The starting design is a 94-residue minibinder that lays two helices across strands and loops of its target, 5-hydroxyisourate hydrolase from Alphaproteobacteria. All structures and changes in binding described here are computed, not measured.

Target sequence: MSASTTGRITTHVLDTATGRPGAGMAVTLVRLSPGAREPIGRFVTSADGRCDGPLLQGAAMTSGVYELTFDVSGWRGDATGFYDEIPIRFRVSDAAAHHHVPLILSPYGYSTYRGS

Starting binder: GAVRELLEEVRDDAELLYQAALEIVAVHPAEGLARGMRVMRRDYEFMKSYNERVAARLEMTEEERREFERLMRELERAMEDGLAVIREAARARQ

Structure prediction before any mutation:
């Protein structure tokens, strides 16, 4: 069976300091190769902390290493918080699979995982 | 379509909420765990309300509505499980 057009990359931001989604956060996605960073796009999270639609999908999904960067300091509106940017680098091995990569943000820690 | 996306998002929310409990336990000392439980409830209430508002704008088959309701129950269970994790961590640190 082939599922070549169903792959996508999505994200979701939750702010544990307030118990609210991280709405309005700038997120960038790049694909990495030796000596190169290919920009894919810049996005902003909506009211629910997700982006409107996948960050990458369909034929554009290829296997490789990707990096999401979350602009925490820009989102917070000042430079006094602990985190400035949070990069999350991950591998896409199956380009047909959904890769959901959320950010759970706390003032002095964060976590991410591959959503199911 | 839009219904399938909603159902996926509710499932993702349940997973996110449980993972948030693990994050709270990992980064907060015992003093912060009571606040962490309030955060868990606030997150859940936002997710519930948002998902219900989106669902209200969609036409769903009877089968799709049953699945939505099942996933919303899983979301609530994720909140309860997350609270239990935080509570156990608070007790263990005593």
């Amino acid at each position: 069976m082939s599922a070549s057009t169903t792959g996508r990359i999505t994200t979701h931001v939750l702010d544990t300091a307030t118990g609210r989604p991280g709405a309005g956060m700038a997120v960038t996605l790049v694909r990495l190769s030796p000596g190169a960073r290919e920009p894919i796009g810049r996005f902003v999270t909506s009211a629910d902390g997700r982006c409107d639609g996948p960050l990458l999908q369909g034929a554009a999904m290829t296997s490789g290493v990707y990096e999401l960067t979350f602009d925490v300091s820009g989102w917070r509106g000042d430079a006094t918080g602990f985190y400035d940017e949070i990069p999350i680098r991950f591998r896409v091995s199956d380009a047909a699979a959904h890769h959901h990569v959320p950010l759970i943000l706390s003032p002095y820690g964060y976590s991410t995982y591959r959503g199911s | 379509g839009a219904v399938r996306e909603l159902l996926e998002e509710v499932r993702d929310d349940a997973e996110l909420l449980y993972q948030a409990a693990l994050e709270i336990v990992a980064v907060h000392p015992a003093e912060g765990l009571a606040r962490g439980m309030r955060v868990m409830r606030r997150d859940y209430e936002f997710m519930k309300s948002y998902n219900e508002r989106v669902a209200a704008r969609l036409e769903m088959t009877e089968e799709e509505r049953r699945e939505f309701e099942r996933l919303m129950r899983e979301l609530e269970r994720a909140m309860e499980d997350g609270l239990a994790v935080i509570r156990e961590a608070a007790r263990a640190r005593q």

Helix 1 sets binder L16 into a largely hydrophobic patch, with acidic side chains nearby facing target R8 and R50. Helix 2 runs along target T16 to P21 and reaches target D48. This design is the current lead until a variant outperforms it.

Binder E8 forms a salt bridge with target R8. With E to A at position 8, is binding tightened or loosened? Loosened, the prediction says. Alanine keeps no steady contact, so the missing charge pair probably explains the loss.

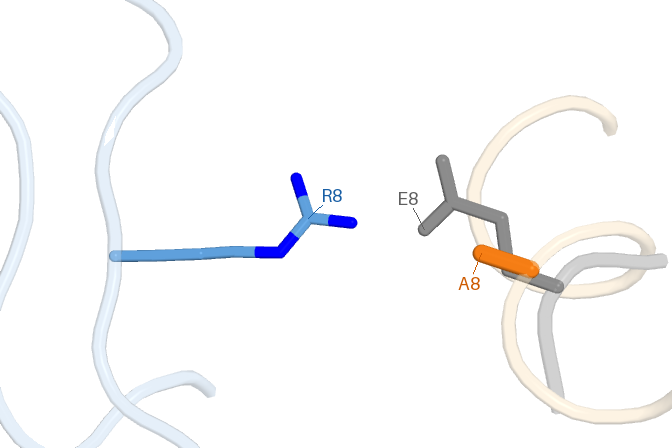
E to A at position 8 beside target R8, with the old side chain gray, the new one orange and target residues blue. Dashes in these pictures mark polar contacts in a single prediction; only those that persist from model to model count as bonds in the text.

Binder D12 rests on target H100, V27 grazes target S106 and G109, and V39 and R42 meet target T16, T18 and G19. Would ordering D to R at position 12, V to A at 27, V to E at 39 and R to H at 42 give a better binder? No, a far worse one is predicted, with no reliable placement on the target. Arginine near target R50 may be repelled, but the substitutions cannot be separated.

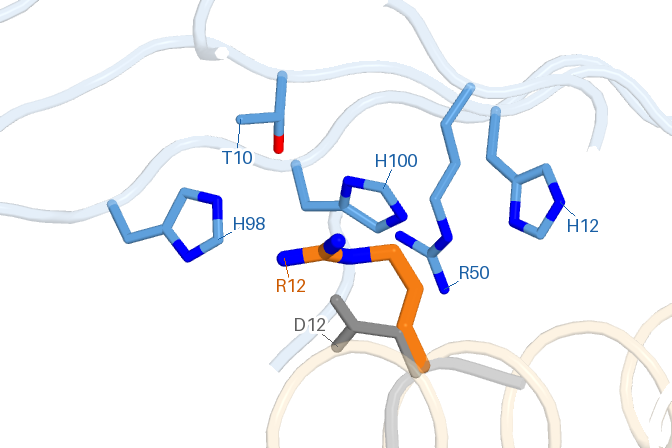
D to R at position 12, overlaid on the earlier pose near target R50, H98 and H100.

Consider D to E at position 12 alone, at that same contact with target H100. Is predicted binding stronger or weaker? Far stronger, and this becomes the current lead. E12 keeps the contact and adds a salt bridge to target R50, probably because its extra methylene brings the carboxylate within reach.

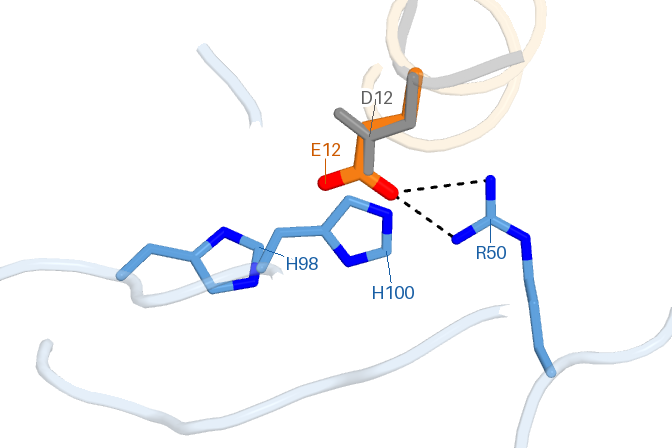
D to E at position 12, with target R50, H98 and H100.

Binder R42 now sits near the like charge of target R20. Does R to L at position 42 tighten or loosen binding? It loosens it greatly in the prediction, leaving no dependable bound arrangement. Removing a repulsion might have helped, and the contacts do not explain the loss.

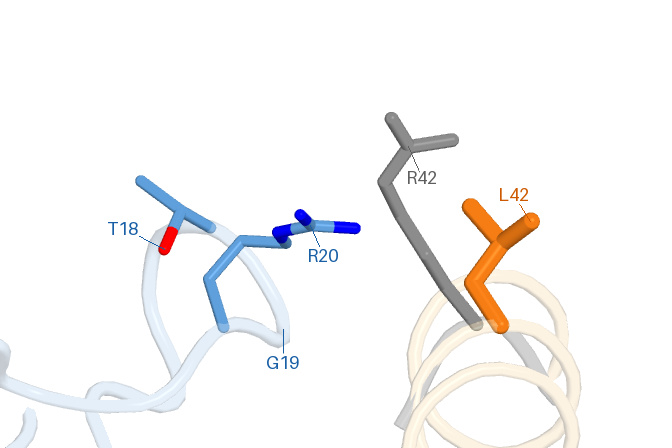
R to L at position 42, overlaid on the earlier pose beside target T18, G19 and R20.

Binder E15 lies against target Y113, G115 and S116, hydrogen-bonding to the last. Would E to S at position 15 make a better binder? No, the computed result is far worse, and the binder's placement becomes uncertain. Serine is probably too short to preserve those contacts.

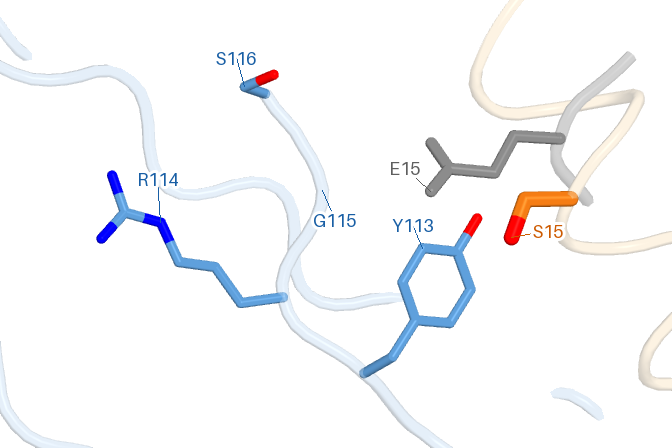
E to S at position 15, with target Y113 through S116.

Binder Q19 touches target Y113, E23 hydrogen-bonds to target S106, Y110 and S111, and Y50 leans on target D48. With Q to F at position 19, E to Q at 23 and Y to R at 50, is binding stronger or weaker? Stronger, by prediction, and all three carry forward. F19 stays on target Y113, Q23 bonds to the backbones of target I104 and S111, and binder R50 forms a salt bridge with target D48, despite lying near target R50. Binder H28 also gains bonds to target T16 and S106. The amide's ability to donate hydrogen bonds and the new charge pair may both contribute.

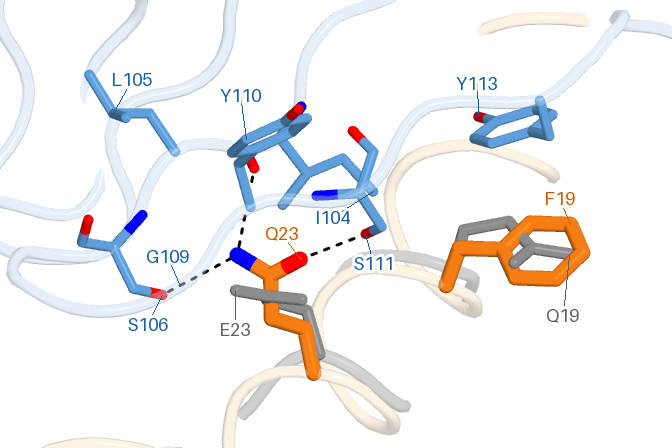
E to Q at position 23 and Q to F at 19, with target I104, S106, S111 and Y113.

Binder L16 nestles among target H12, L14, P102, I104 and Y113, while Q23, H28 and R50 hold the contacts just gained. Do L to Q at position 16, Q to T at 23, H to T at 28 and R to Y at 50 tighten or loosen binding? Modelled binding loosens sharply, and no convincing complex emerges. A polar amide in the hydrophobic patch is one plausible cause.

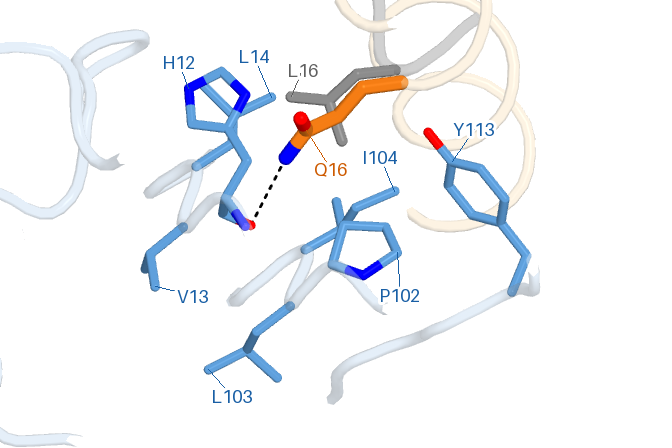
L to Q at position 16 among target H12, L14, P102, I104 and Y113.

Binder R4 has no steady partner, E9 touches target R50, and F19 touches target Y113. Would R to A at position 4, E to R at 9 and F to N at 19 improve the binder? No, it is predicted to be worse. Positions 9 and 19 keep their partners, but R9 puts positive charge beside target R50, a likely penalty.

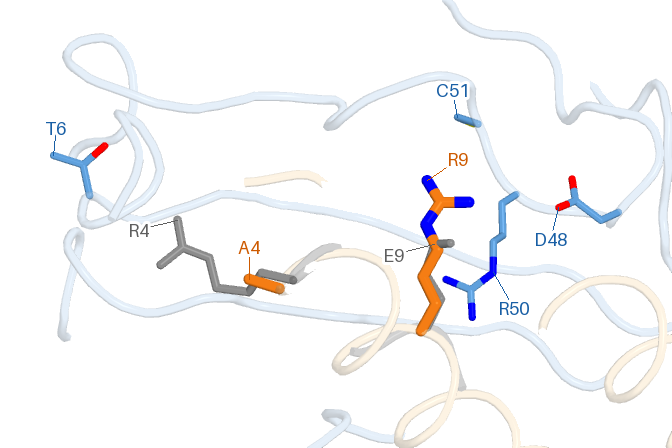
E to R at position 9 and R to A at 4, with target T6, D48 and R50.

Take F to H at position 19, changing the ring against target Y113. Is binding stronger or weaker? Neither, as computed, so the current lead stays. Histidine rests on the same tyrosine, suggesting that either ring serves.

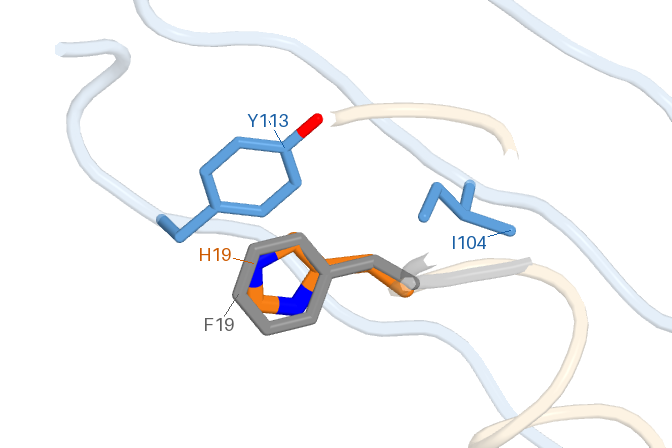
F to H at position 19, with target I104 and Y113.

Binder E9 touches target R50, D13 forms a salt bridge with it, and F19 meets target Y113. With E to K at position 9, D to G at 13 and F to A at 19, is binding tightened or loosened? Greatly loosened in the prediction, with no trustworthy placement. The acidic cluster is depleted, and glycine may also destabilize the helix.

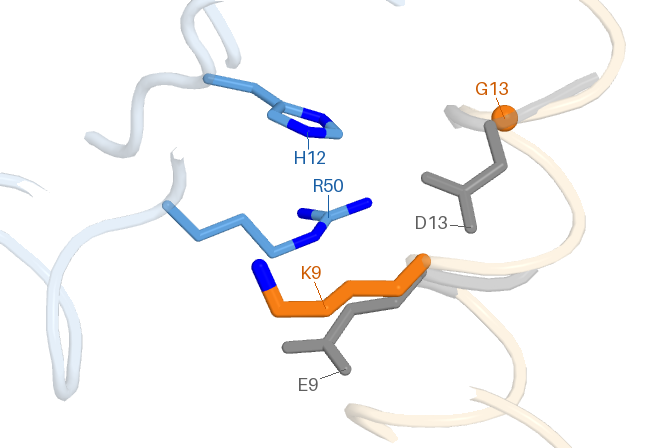
E to K at position 9 and D to G at 13, overlaid on the earlier pose near target H12 and R50.

Binder E9 lies on target R50, L16 fills the hydrophobic patch, and H28 bonds to target T16 and S106. Would ordering E to N at position 9, L to M at 16 and H to T at 28 give a better binder? No, an equivalent one is expected, and none is kept. N9 hydrogen-bonds to target R50, M16 occupies the patch, and T28 loses steady contact. A neutral polar residue seems acceptable at position 9.

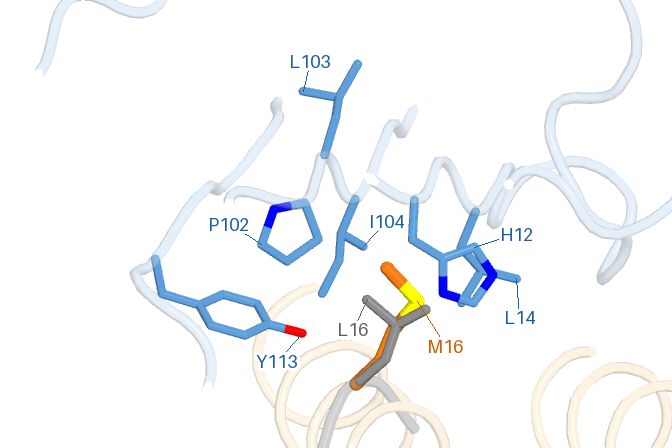
L to M at position 16, with target H12, L14, P102 and I104.

What about L to M at position 16 alone, in that same patch: stronger or weaker? Predicted binding is about equal, and leucine stays. Methionine loses target Y113 but retains target H12, L14, P102 and I104, apparently enough for a flexible hydrophobic chain of similar size.

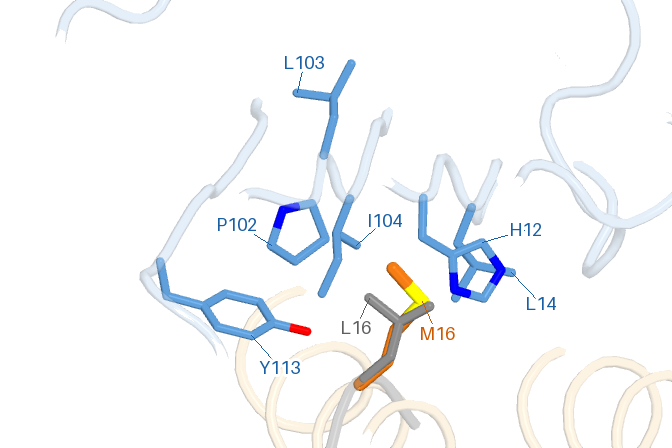
L to M at position 16 alone, with target L14, I104 and Y113.

Binder E12 and D13 pair with target R50, R35 bonds to the backbone of target A17, and F46 covers target P21 and D48. Do E to R at position 12, D to G at 13, R to A at 35 and F to Y at 46 tighten or loosen binding? Computed binding is far looser, with no credible complex. Losing both salt bridges while adding a positive charge there is the likeliest cause, though it is not isolated.

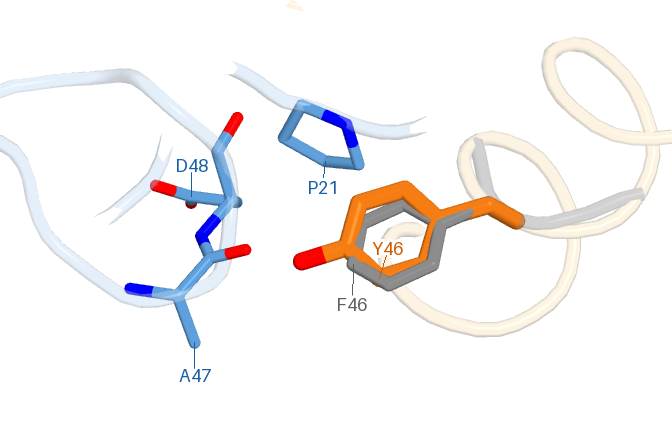
F to Y at position 46, overlaid on the earlier pose beside target P21, A47 and D48.

Binder F19 meets target Y113, D43 rests on target L14 and G19, F46 covers target P21 and D48, and K48 has no steady partner. Would F to H at position 19, D to S at 43, F to I at 46 and K to R at 48 give a better binder? Yes, by prediction, and this becomes the current lead. S43 hydrogen-bonds to the backbone of target G19, and I46 settles against target R20 and P21. H19 keeps its partner and R48 finds none, so a better fit along helix 2 is a reasonable inference.

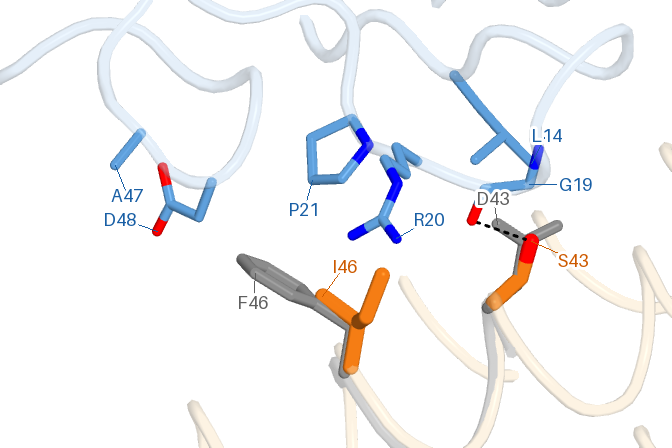
F to I at position 46 and D to S at 43, with target G19, R20 and P21.

Binder L16 occupies the patch, Q23 bonds to target I104, S106 and S111, and V39 touches target T16 and G19. With L to F at position 16, Q to D at 23 and V to E at 39, is binding stronger or weaker? Weaker, as modelled. F16 reaches more of the patch, but D23 hydrogen-bonds only to target S111, and E39 shifts to target A17 and T18. The lost bonds may outweigh the added packing.

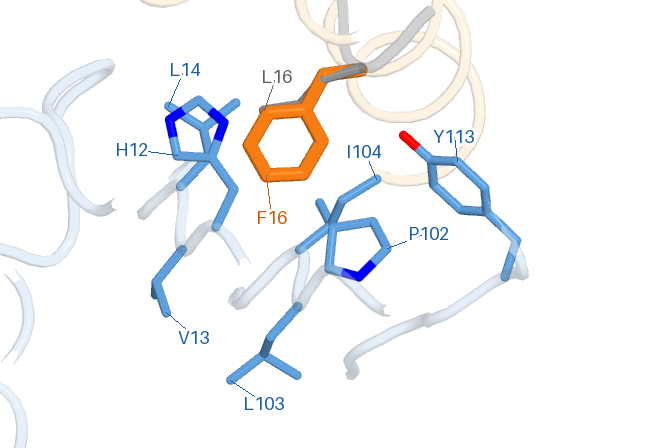
L to F at position 16 among target H12, V13, L14, L103 and Y113.

Binder E12 pairs with target R50, H19 touches target Y113, and Q23 bonds to the target strands. Do E to D at position 12, H to Q at 19 and Q to E at 23, all starting residues, tighten or loosen binding? Seemingly neither, in the prediction, and the current lead stands. D12 loses the salt bridge, Q19 keeps its partner, and E23 bonds to target S106, Y110 and S111. The earlier advantage of E12 apparently depends on the surrounding sequence.

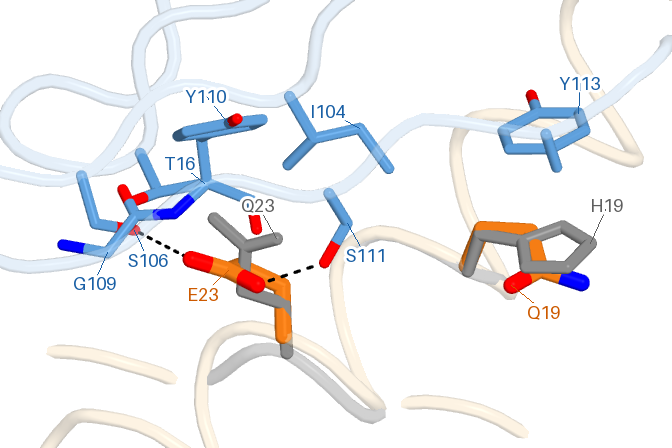
Q to E at position 23 and H to Q at 19, with target S106, Y110, S111 and Y113.

Binder R42 now bonds to the backbone of target T18 and lies against target G19 and R20. Would R to L at position 42 improve this binder? No, it is predicted to be equivalent, and arginine stays. Leucine rests on target R20. The altered helix 2 may cushion a substitution that earlier costs so much.

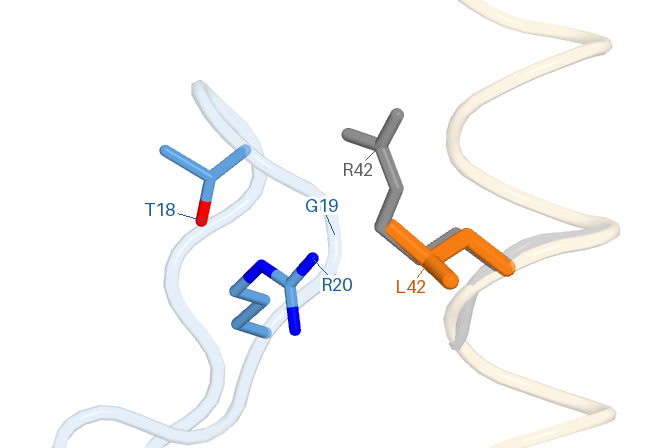
R to L at position 42, with target T18, G19 and R20.

Binder E15 bonds to target S116, I24 touches target T16, and H28 now only brushes target T16 and S106. With E to H at position 15, I to T at 24 and H to Y at 28, is binding stronger or weaker? About equal, as computed, so nothing carries forward. H15 and T24 make little contact, while Y28 bonds to target T16 and A17 and lies on target S106 and P107. Those gains may offset the losses.

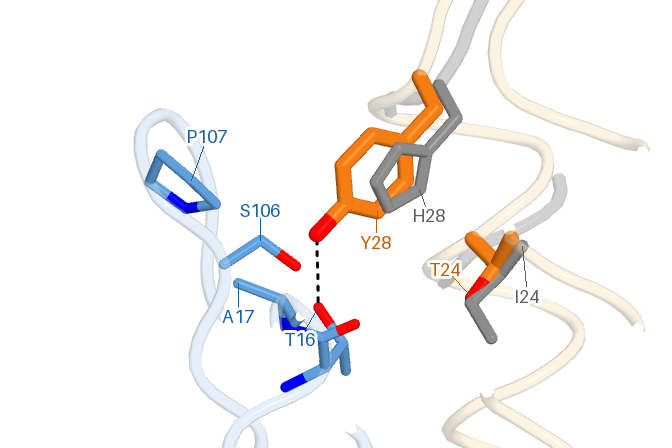
H to Y at position 28 and I to T at 24, with target T16, A17, S106 and P107.

Binder L16 sits in the patch, Q23 bonds to the target strands, H28 skims target T16, and binder R50 pairs with target D48. Do L to K at position 16, Q to M at 23, H to T at 28 and R to E at 50 tighten or loosen binding? They loosen predicted binding severely, leaving the placement unresolved. A buried charge, lost hydrogen bonds and an acid facing target D48 could each contribute.

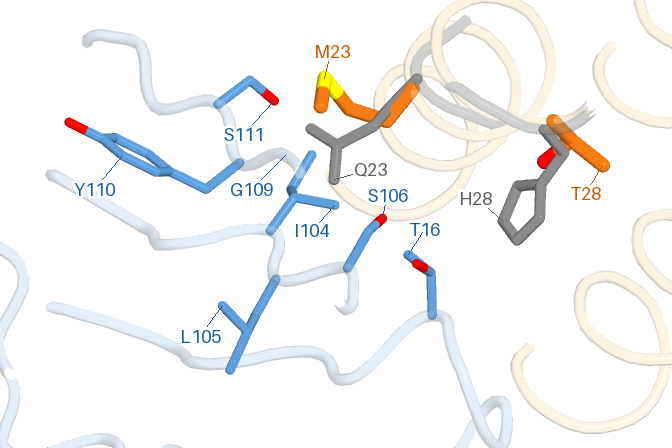
Q to M at position 23 and H to T at 28, overlaid on the earlier pose near target T16, I104, S106 and S111.

The best design overall differs from the start by carrying E12, H19, Q23, S43, I46, R48 and R50. It is predicted to bind far better, with a confidently modelled interface.

Final binder: GAVRELLEEVREDAELLYHAALQIVAVHPAEGLARGMRVMRRSYEIMRSRNERVAARLEMTEEERREFERLMRELERAMEDGLAVIREAARARQ

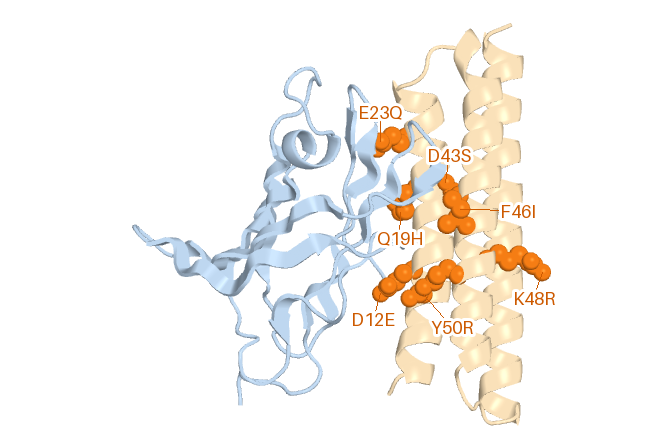
The final complex, with the target pale blue, the binder pale orange and side chains that differ from the start as orange spheres.

The predictions favor an acidic face on helix 1, with binder E8 facing target R8 and binder E12 and D13 facing target R50. They favor leucine or methionine at position 16 in the hydrophobic patch, and a long hydrogen-bonding side chain, glutamine or glutamate, at 23. Binder E15 holds the target's terminal loop, while position 19 accepts several residues against target Y113. On helix 2, the favored combination is a small polar residue at 43, a branched hydrophobic one at 46 and arginine at 50 facing target D48, though none is tested alone.

The predictions argue against alanine at binder position 8 and serine at 15. From combined substitutions, they also caution against positive charge at 9 or 12, glycine at 13, polar or charged residues at 16, short or nonpolar ones at 23, and glutamate at 39. Positions 12 and 42 show that a substitution's predicted effect needs rechecking whenever the rest of the binder changes.